The target is a ferredoxin from Hyphomicrobiales.

Target sequence: MADGAFTVIDRAGASHLLPGIDGMSLMEILRAAEMPIKATCGGAAACGTCHVFVEPDYAARLPEPNEEEQDQLDHILCVEANSRLACQILWDKKKIDGLSVTLAPEE

Starting antibody Fv, numbered sequentially along each chain: VH: QVQLLESGAELARPGASVKLSCKASGYTFTYHRMQWVRQRPGQGLEWIGAINPRNGVTRYSQKFKGKATLTADTSSSTASMQLSSLASEDSAVYYCARSRGALNYWGQGTSVTVSS VL: DIQMTQSPSSLSASLGGKVTITCKANQDVKGFVAWYQHKPGKGPRLLIYYASRLHSGISSRFSGSGSGRDYSFSISNLEPEDAATYYCLQSGSSTRTFGGGTKLEIK

All structures and binding effects described here are computed, and none has been measured.

## Mutant 1

F to T at light position 32, in CDR-L1, gives a large predicted loss. Threonine still touches target H75, but two hydrogen bonds disappear: light S91's side chain to H75 and heavy S99 to the target D74 backbone. The aromatic ring may hold the histidine in place for its neighbours.

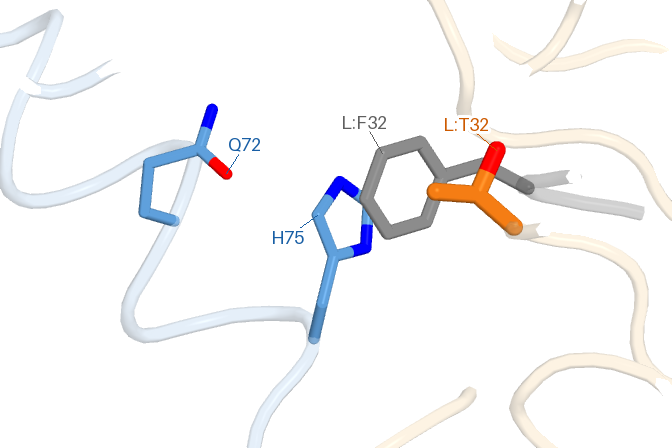
Light F to T at position 32 near target Q72 and H75, with the old side chain gray, the new one orange and target residues blue. Here and below, any dashes link polar atoms that lie close in one sampled model; only those that persist from model to model count as bonds in the text.

## Mutant 2

R to W at heavy position 33, G to L at heavy 101 and F to V at light 32 together score far below the template. No reliable complex is modelled. The mutations remove salt bridges to target E67, D71 and D74, add bulk where the CDR-H3 backbone meets the target, and take the ring off target H75. Any could contribute.

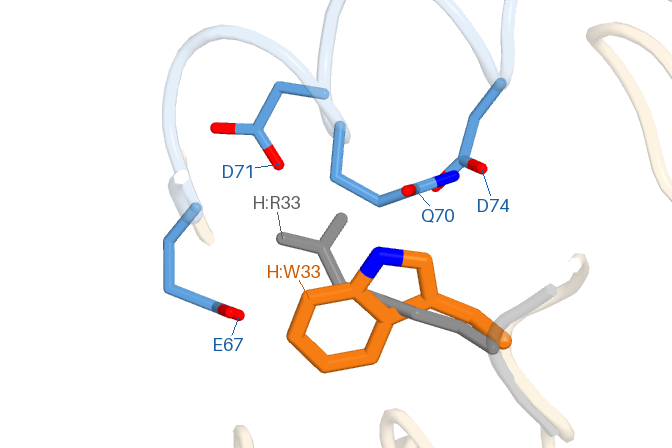
Heavy R to W at position 33, overlaid on the template's pose, with target E67, Q70, D71 and D74.

## Mutant 3

A to G at heavy position 102, in CDR-H3, is predicted to be beneficial and is carried forward. Alanine only grazed target D74, and glycine makes no stable contact. Heavy S99 now packs against D74 and light H55 against target L77, while heavy R100 loses its salt bridge to target E80 and heavy G101 its bond to D74. Removing the methyl group may let the loop settle differently.

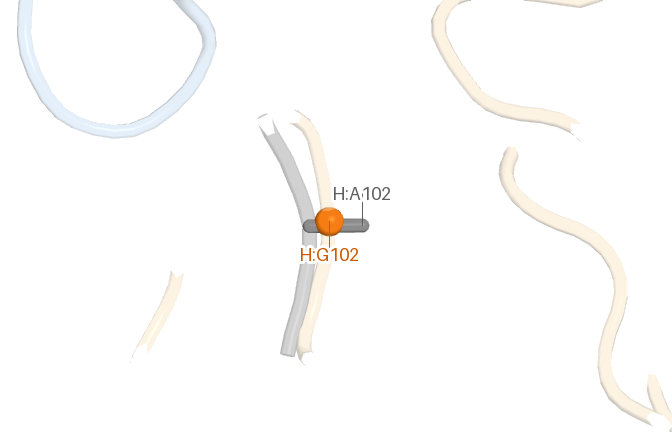
Heavy A to G at position 102, with no target residue close enough to draw.

## Mutant 4

H to M at light position 55, in CDR-L2, is predicted to be neutral and is not kept. Both side chains rest against target L77, which apparently accepts either. Heavy G101 regains its backbone bond to target D74, with no evident benefit.

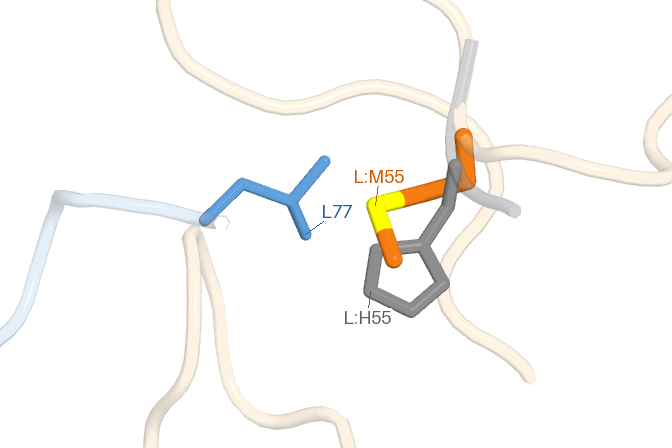
Light H to M at position 55, with target L77.

## Mutant 5

N to L at heavy position 52, R to A at heavy 100 and H to M at light 55 yield a predicted gain and form the new template. Heavy L52, in CDR-H2, trades a hydrogen bond to target E67 for packing on target Q70, to which heavy R54 now bonds. Heavy A100 gives up arginine's bond to the target L77 backbone but, like light M55, still packs on that leucine. More nonpolar contact may help, though the mutations share the credit.

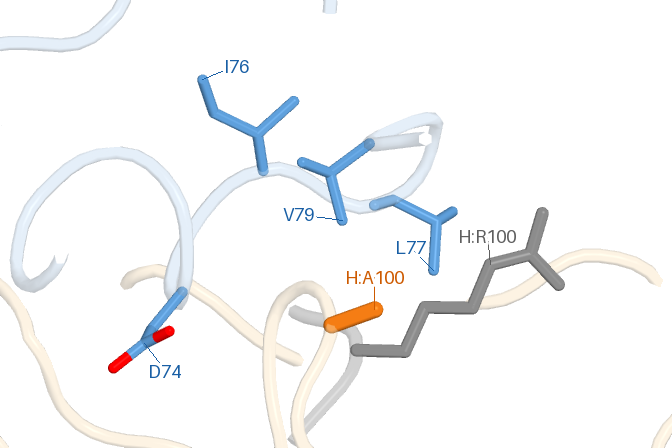
Heavy R to A at position 100, with target D74, I76, L77 and V79.

## Mutant 6

V to N at heavy position 57, in CDR-H2, scores level with the template, which stays. A marginal contact with target E67 becomes a hydrogen bond, perhaps worth little more than the bonds to water it replaces.

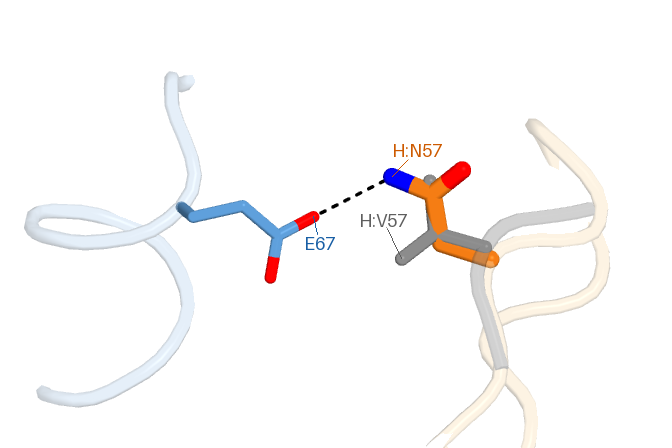
Heavy V to N at position 57, with target E67.

## Mutant 7

T to W at heavy position 28, with Y to F at light 49, S to R at light 91 and R to I at light 96, is predicted to be strongly deleterious. Heavy W28 keeps its contact with target A81, light F49 loses the hydrogen bond to target E107, and light I96 no longer grazes the target. Light R91, in CDR-L3, reaches the target D74 backbone but forfeits serine's hydrogen bonds to target H75, a plausible part of the cost.

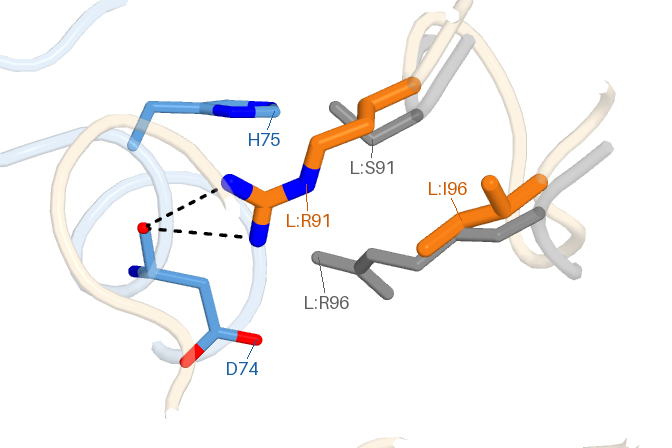
Light S to R at position 91 and R to I at 96, with target D74 and H75.

## Mutant 8

R to I at heavy position 59, S to T at heavy 99, G to K at heavy 101 and R to K at light 53 bring a large predicted loss. The binder's placement becomes uncertain. Isoleucine cannot replace the salt bridges to target E67 and D71, and lysine at 101 may crowd the backbone pairing with target D74 and I76.

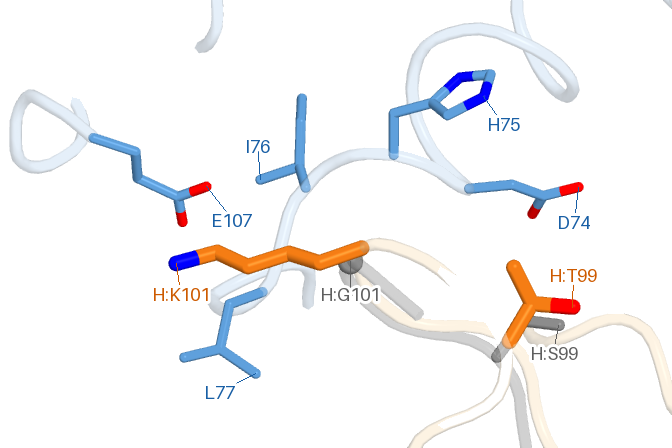
Heavy G to K at position 101 and S to T at 99, with target D74, H75, I76, L77 and E107.

## Mutant 9

T to M at heavy position 28, Y to P at heavy 31, R to P at heavy 33 and Y to P at light 49 score far below the template. No dependable pose emerges. Prolines could distort CDR-H1 and the light framework, and they remove side chains that engaged target A81, L77, E107 and the acidic helix.

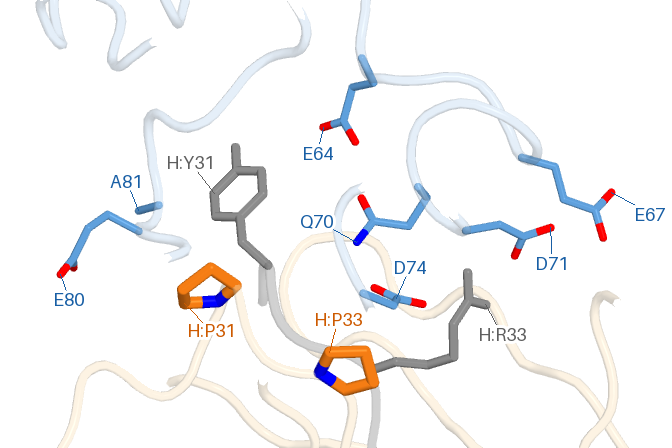
Heavy R to P at position 33 and Y to P at 31, with target E67, Q70, D71, D74 and A81.

## Mutant 10

Y to T at heavy position 31, R to H at heavy 33 and G to Y at heavy 101 are predicted to be highly deleterious. The docking is again unresolved. Histidine, shorter and mostly uncharged, is probably a poor substitute among the target's carboxylates, and tyrosine may not fit at 101.

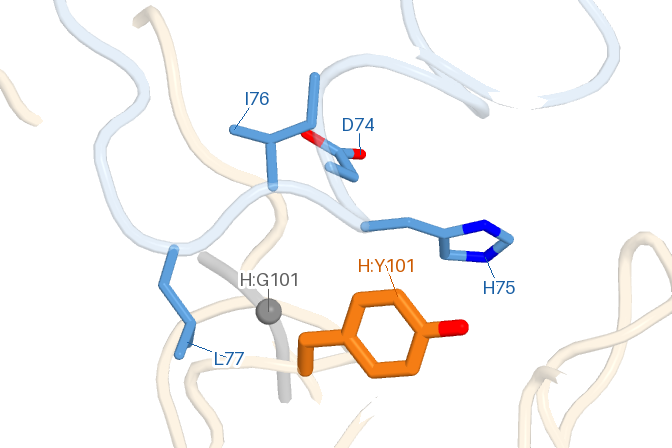
Heavy G to Y at position 101, with target D74, H75, I76 and L77.

## Mutant 11

G to A at heavy position 101 produces a predicted loss. Alanine keeps the backbone bond to target D74 and touches target L77, but the bond to target I76 goes, as does packing by heavy A100 on L77 and light S91 on target H75. Even a methyl group seems to disturb this close approach, consistent with the larger residues tried here.

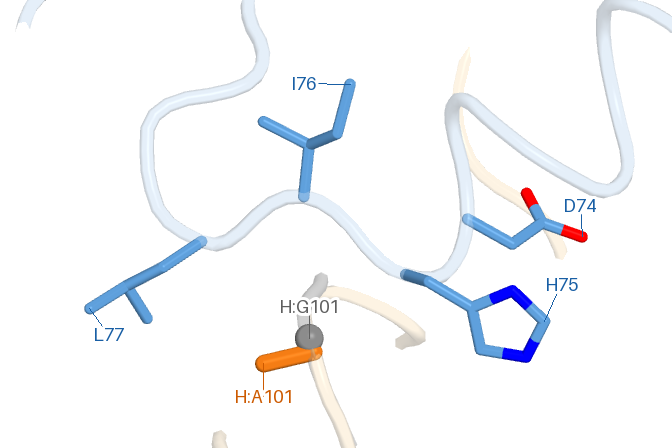
Heavy G to A at position 101, with target D74, H75, I76 and L77.

## Mutant 12

Y to M at heavy position 31, H to S at heavy 32, A to Y at heavy 100 and M to R at light 55 score well below the template, by a wide margin. Heavy M31 and Y100 both add contacts around target V79. However, heavy S32 no longer packs on V79, light R55 leaves target L77, and light S91 loses its backbone bond to target H75. Polar residues may suit these two hydrophobic target side chains poorly.

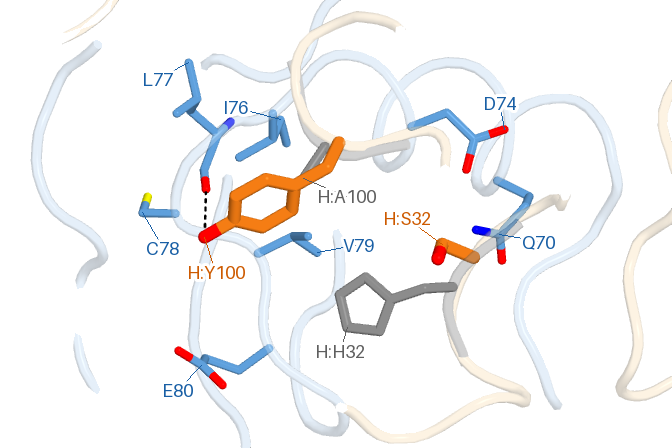
Heavy A to Y at position 100 and H to S at 32, with target D74, I76, L77 and V79.

## Mutant 13

Four heavy mutations, T to S at position 28, H to Y at 32, V to N at 57 and R to K at 59, give a predicted gain and are all retained. Heavy Y32, in CDR-H1, keeps the packing on target V79 and adds a hydrogen bond to its backbone. Heavy S28 eases off target A81, heavy N57 bonds to target E67, and heavy K59 preserves the salt bridges to E67 and D71. Tyrosine is a plausible contributor but is not tested alone.

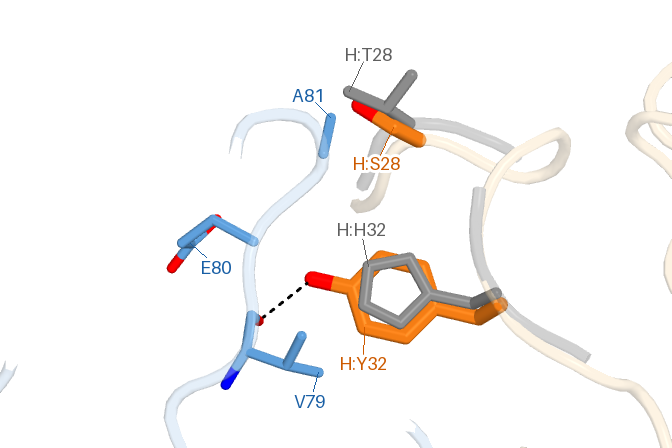
Heavy H to Y at position 32 and T to S at 28, with target V79, E80 and A81.

## Mutant 14

Y to F at heavy position 31 is predicted to be neutral, leaving the template unchanged. Either ring packs on target A81, so the hydroxyl appears dispensable. Heavy K59 loses its salt bridge to target E67 without apparent cost.

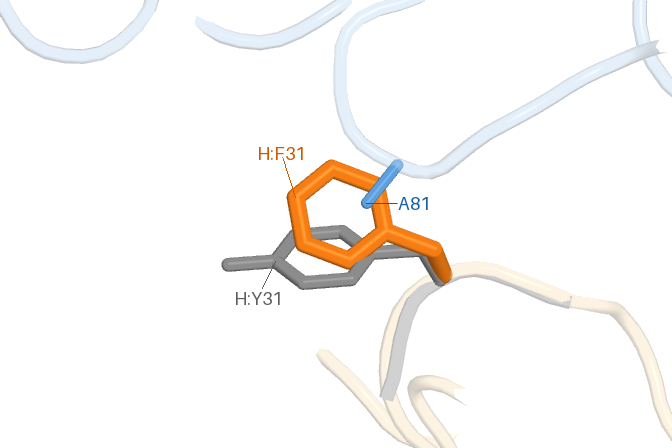
Heavy Y to F at position 31, with target A81.

## Mutant 15

A large predicted loss follows R to D at heavy position 33, L to V at heavy 52 and A to E at heavy 100. The model finds no convincing binding mode. Both new carboxylates would likely be repelled by this acidic surface, and valine may fall short of target Q70.

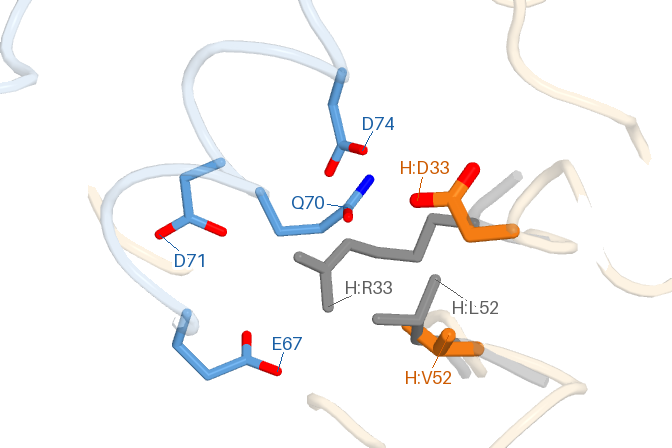
Heavy R to D at position 33 and L to V at 52, overlaid on the template's pose, with target E67, Q70, D71 and D74.

## Mutant 16

S to N at heavy position 28, Y to R at heavy 32, F to H at light 32 and R to P at light 96 score below the template. Heavy R32 bonds to the backbone of target I76 and L77 instead of V79, and light H32 adds a hydrogen bond to target H75. Light S91 stops packing on H75, and light P96 makes no lasting contact. These shifts do not clearly explain the result.

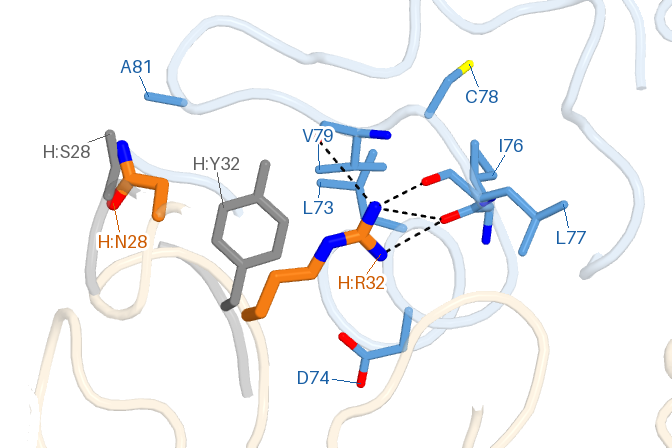
Heavy Y to R at position 32 and S to N at 28, with target I76, L77, V79 and A81.

## Mutant 17

L to N at heavy position 52, a reversion, is predicted to be deleterious. Asparagine recovers its hydrogen bond to target E67 but leaves target Q70. Heavy R54 loses its bonds to Q70 and the target P65 backbone, and heavy K59 its salt bridge to E67. Leucine thus appears to help in its own right, possibly by seating CDR-H2 against the helix.

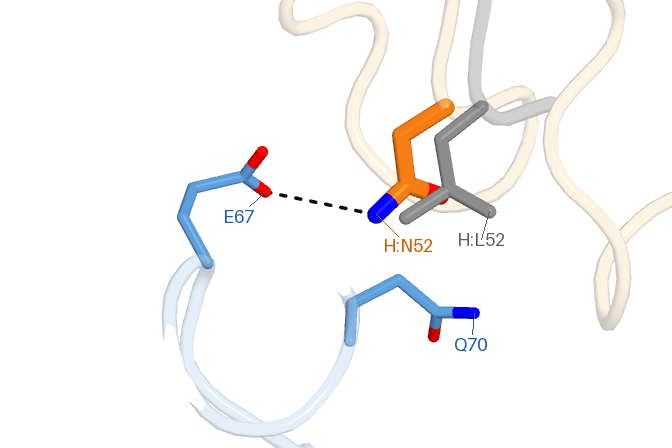
Heavy L to N at position 52, with target E67 and Q70.

## Mutant 18

R to A at heavy position 33, A to T at heavy 100 and S to A at light 91 result in a large predicted loss. The complex cannot be modelled with confidence. The alanines remove the charge facing target E67, D71 and D74 and the hydroxyl facing target H75, though their separate costs are unknown.

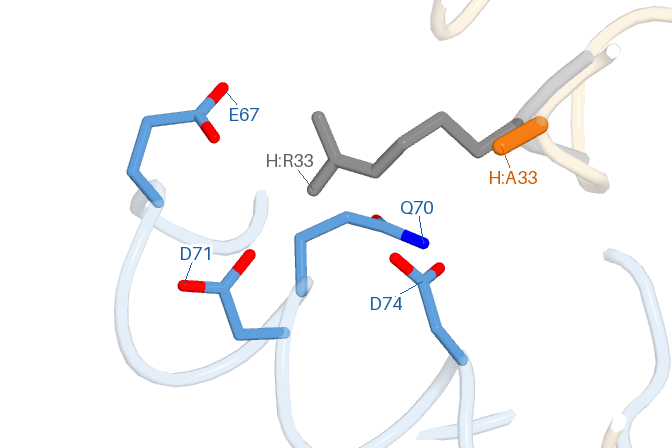
Heavy R to A at position 33, overlaid on the template's pose, with target E67, Q70, D71 and D74.

## Final design and target preferences

Mutant 13 is the best overall, with a confidently modelled interface and a large predicted gain over the start. It carries heavy S28, Y32, L52, N57, K59, A100 and G102, and light M55.

Final sequence: VH: QVQLLESGAELARPGASVKLSCKASGYSFTYYRMQWVRQRPGQGLEWIGAILPRNGNTKYSQKFKGKATLTADTSSSTASMQLSSLASEDSAVYYCARSAGGLNYWGQGTSVTVSS VL: DIQMTQSPSSLSASLGGKVTITCKANQDVKGFVAWYQHKPGKGPRLLIYYASRLMSGISSRFSGSGSGRDYSFSISNLEPEDAATYYCLQSGSSTRTFGGGTKLEIK

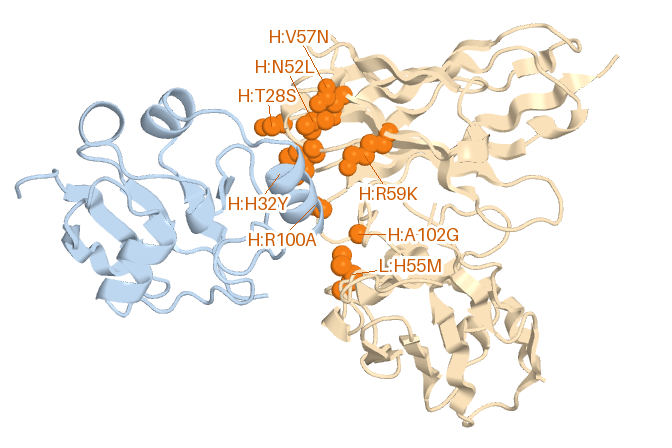
The final complex, with the target pale blue, the binder pale orange and side chains that differ from the start as orange spheres.

The predictions favor positive charge against the target's acidic face: heavy R33 for E67, D71 and D74, heavy K59 or R59 for E67 and D71, and heavy R54 for E64. Every mutant replacing heavy R33 scores far lower, although each carries other mutations. Glycine is favored at heavy 101, which pairs with the backbone of target D74 and I76, and at neighbouring 102.

Around this core, the predictions favor leucine at heavy 52 on target Q70, and light F32 with the small hydroxyl of light S91 on target H75. The best design also sets aromatic rings at heavy 31 and 32 against target A81 and V79, and light Y49 and M55 against target L77. They argue against any side chain at heavy 101, losing the ring at light 32 and, less directly, acidic residues or prolines at contact positions. An added hydrogen bond alone does not assure a predicted gain.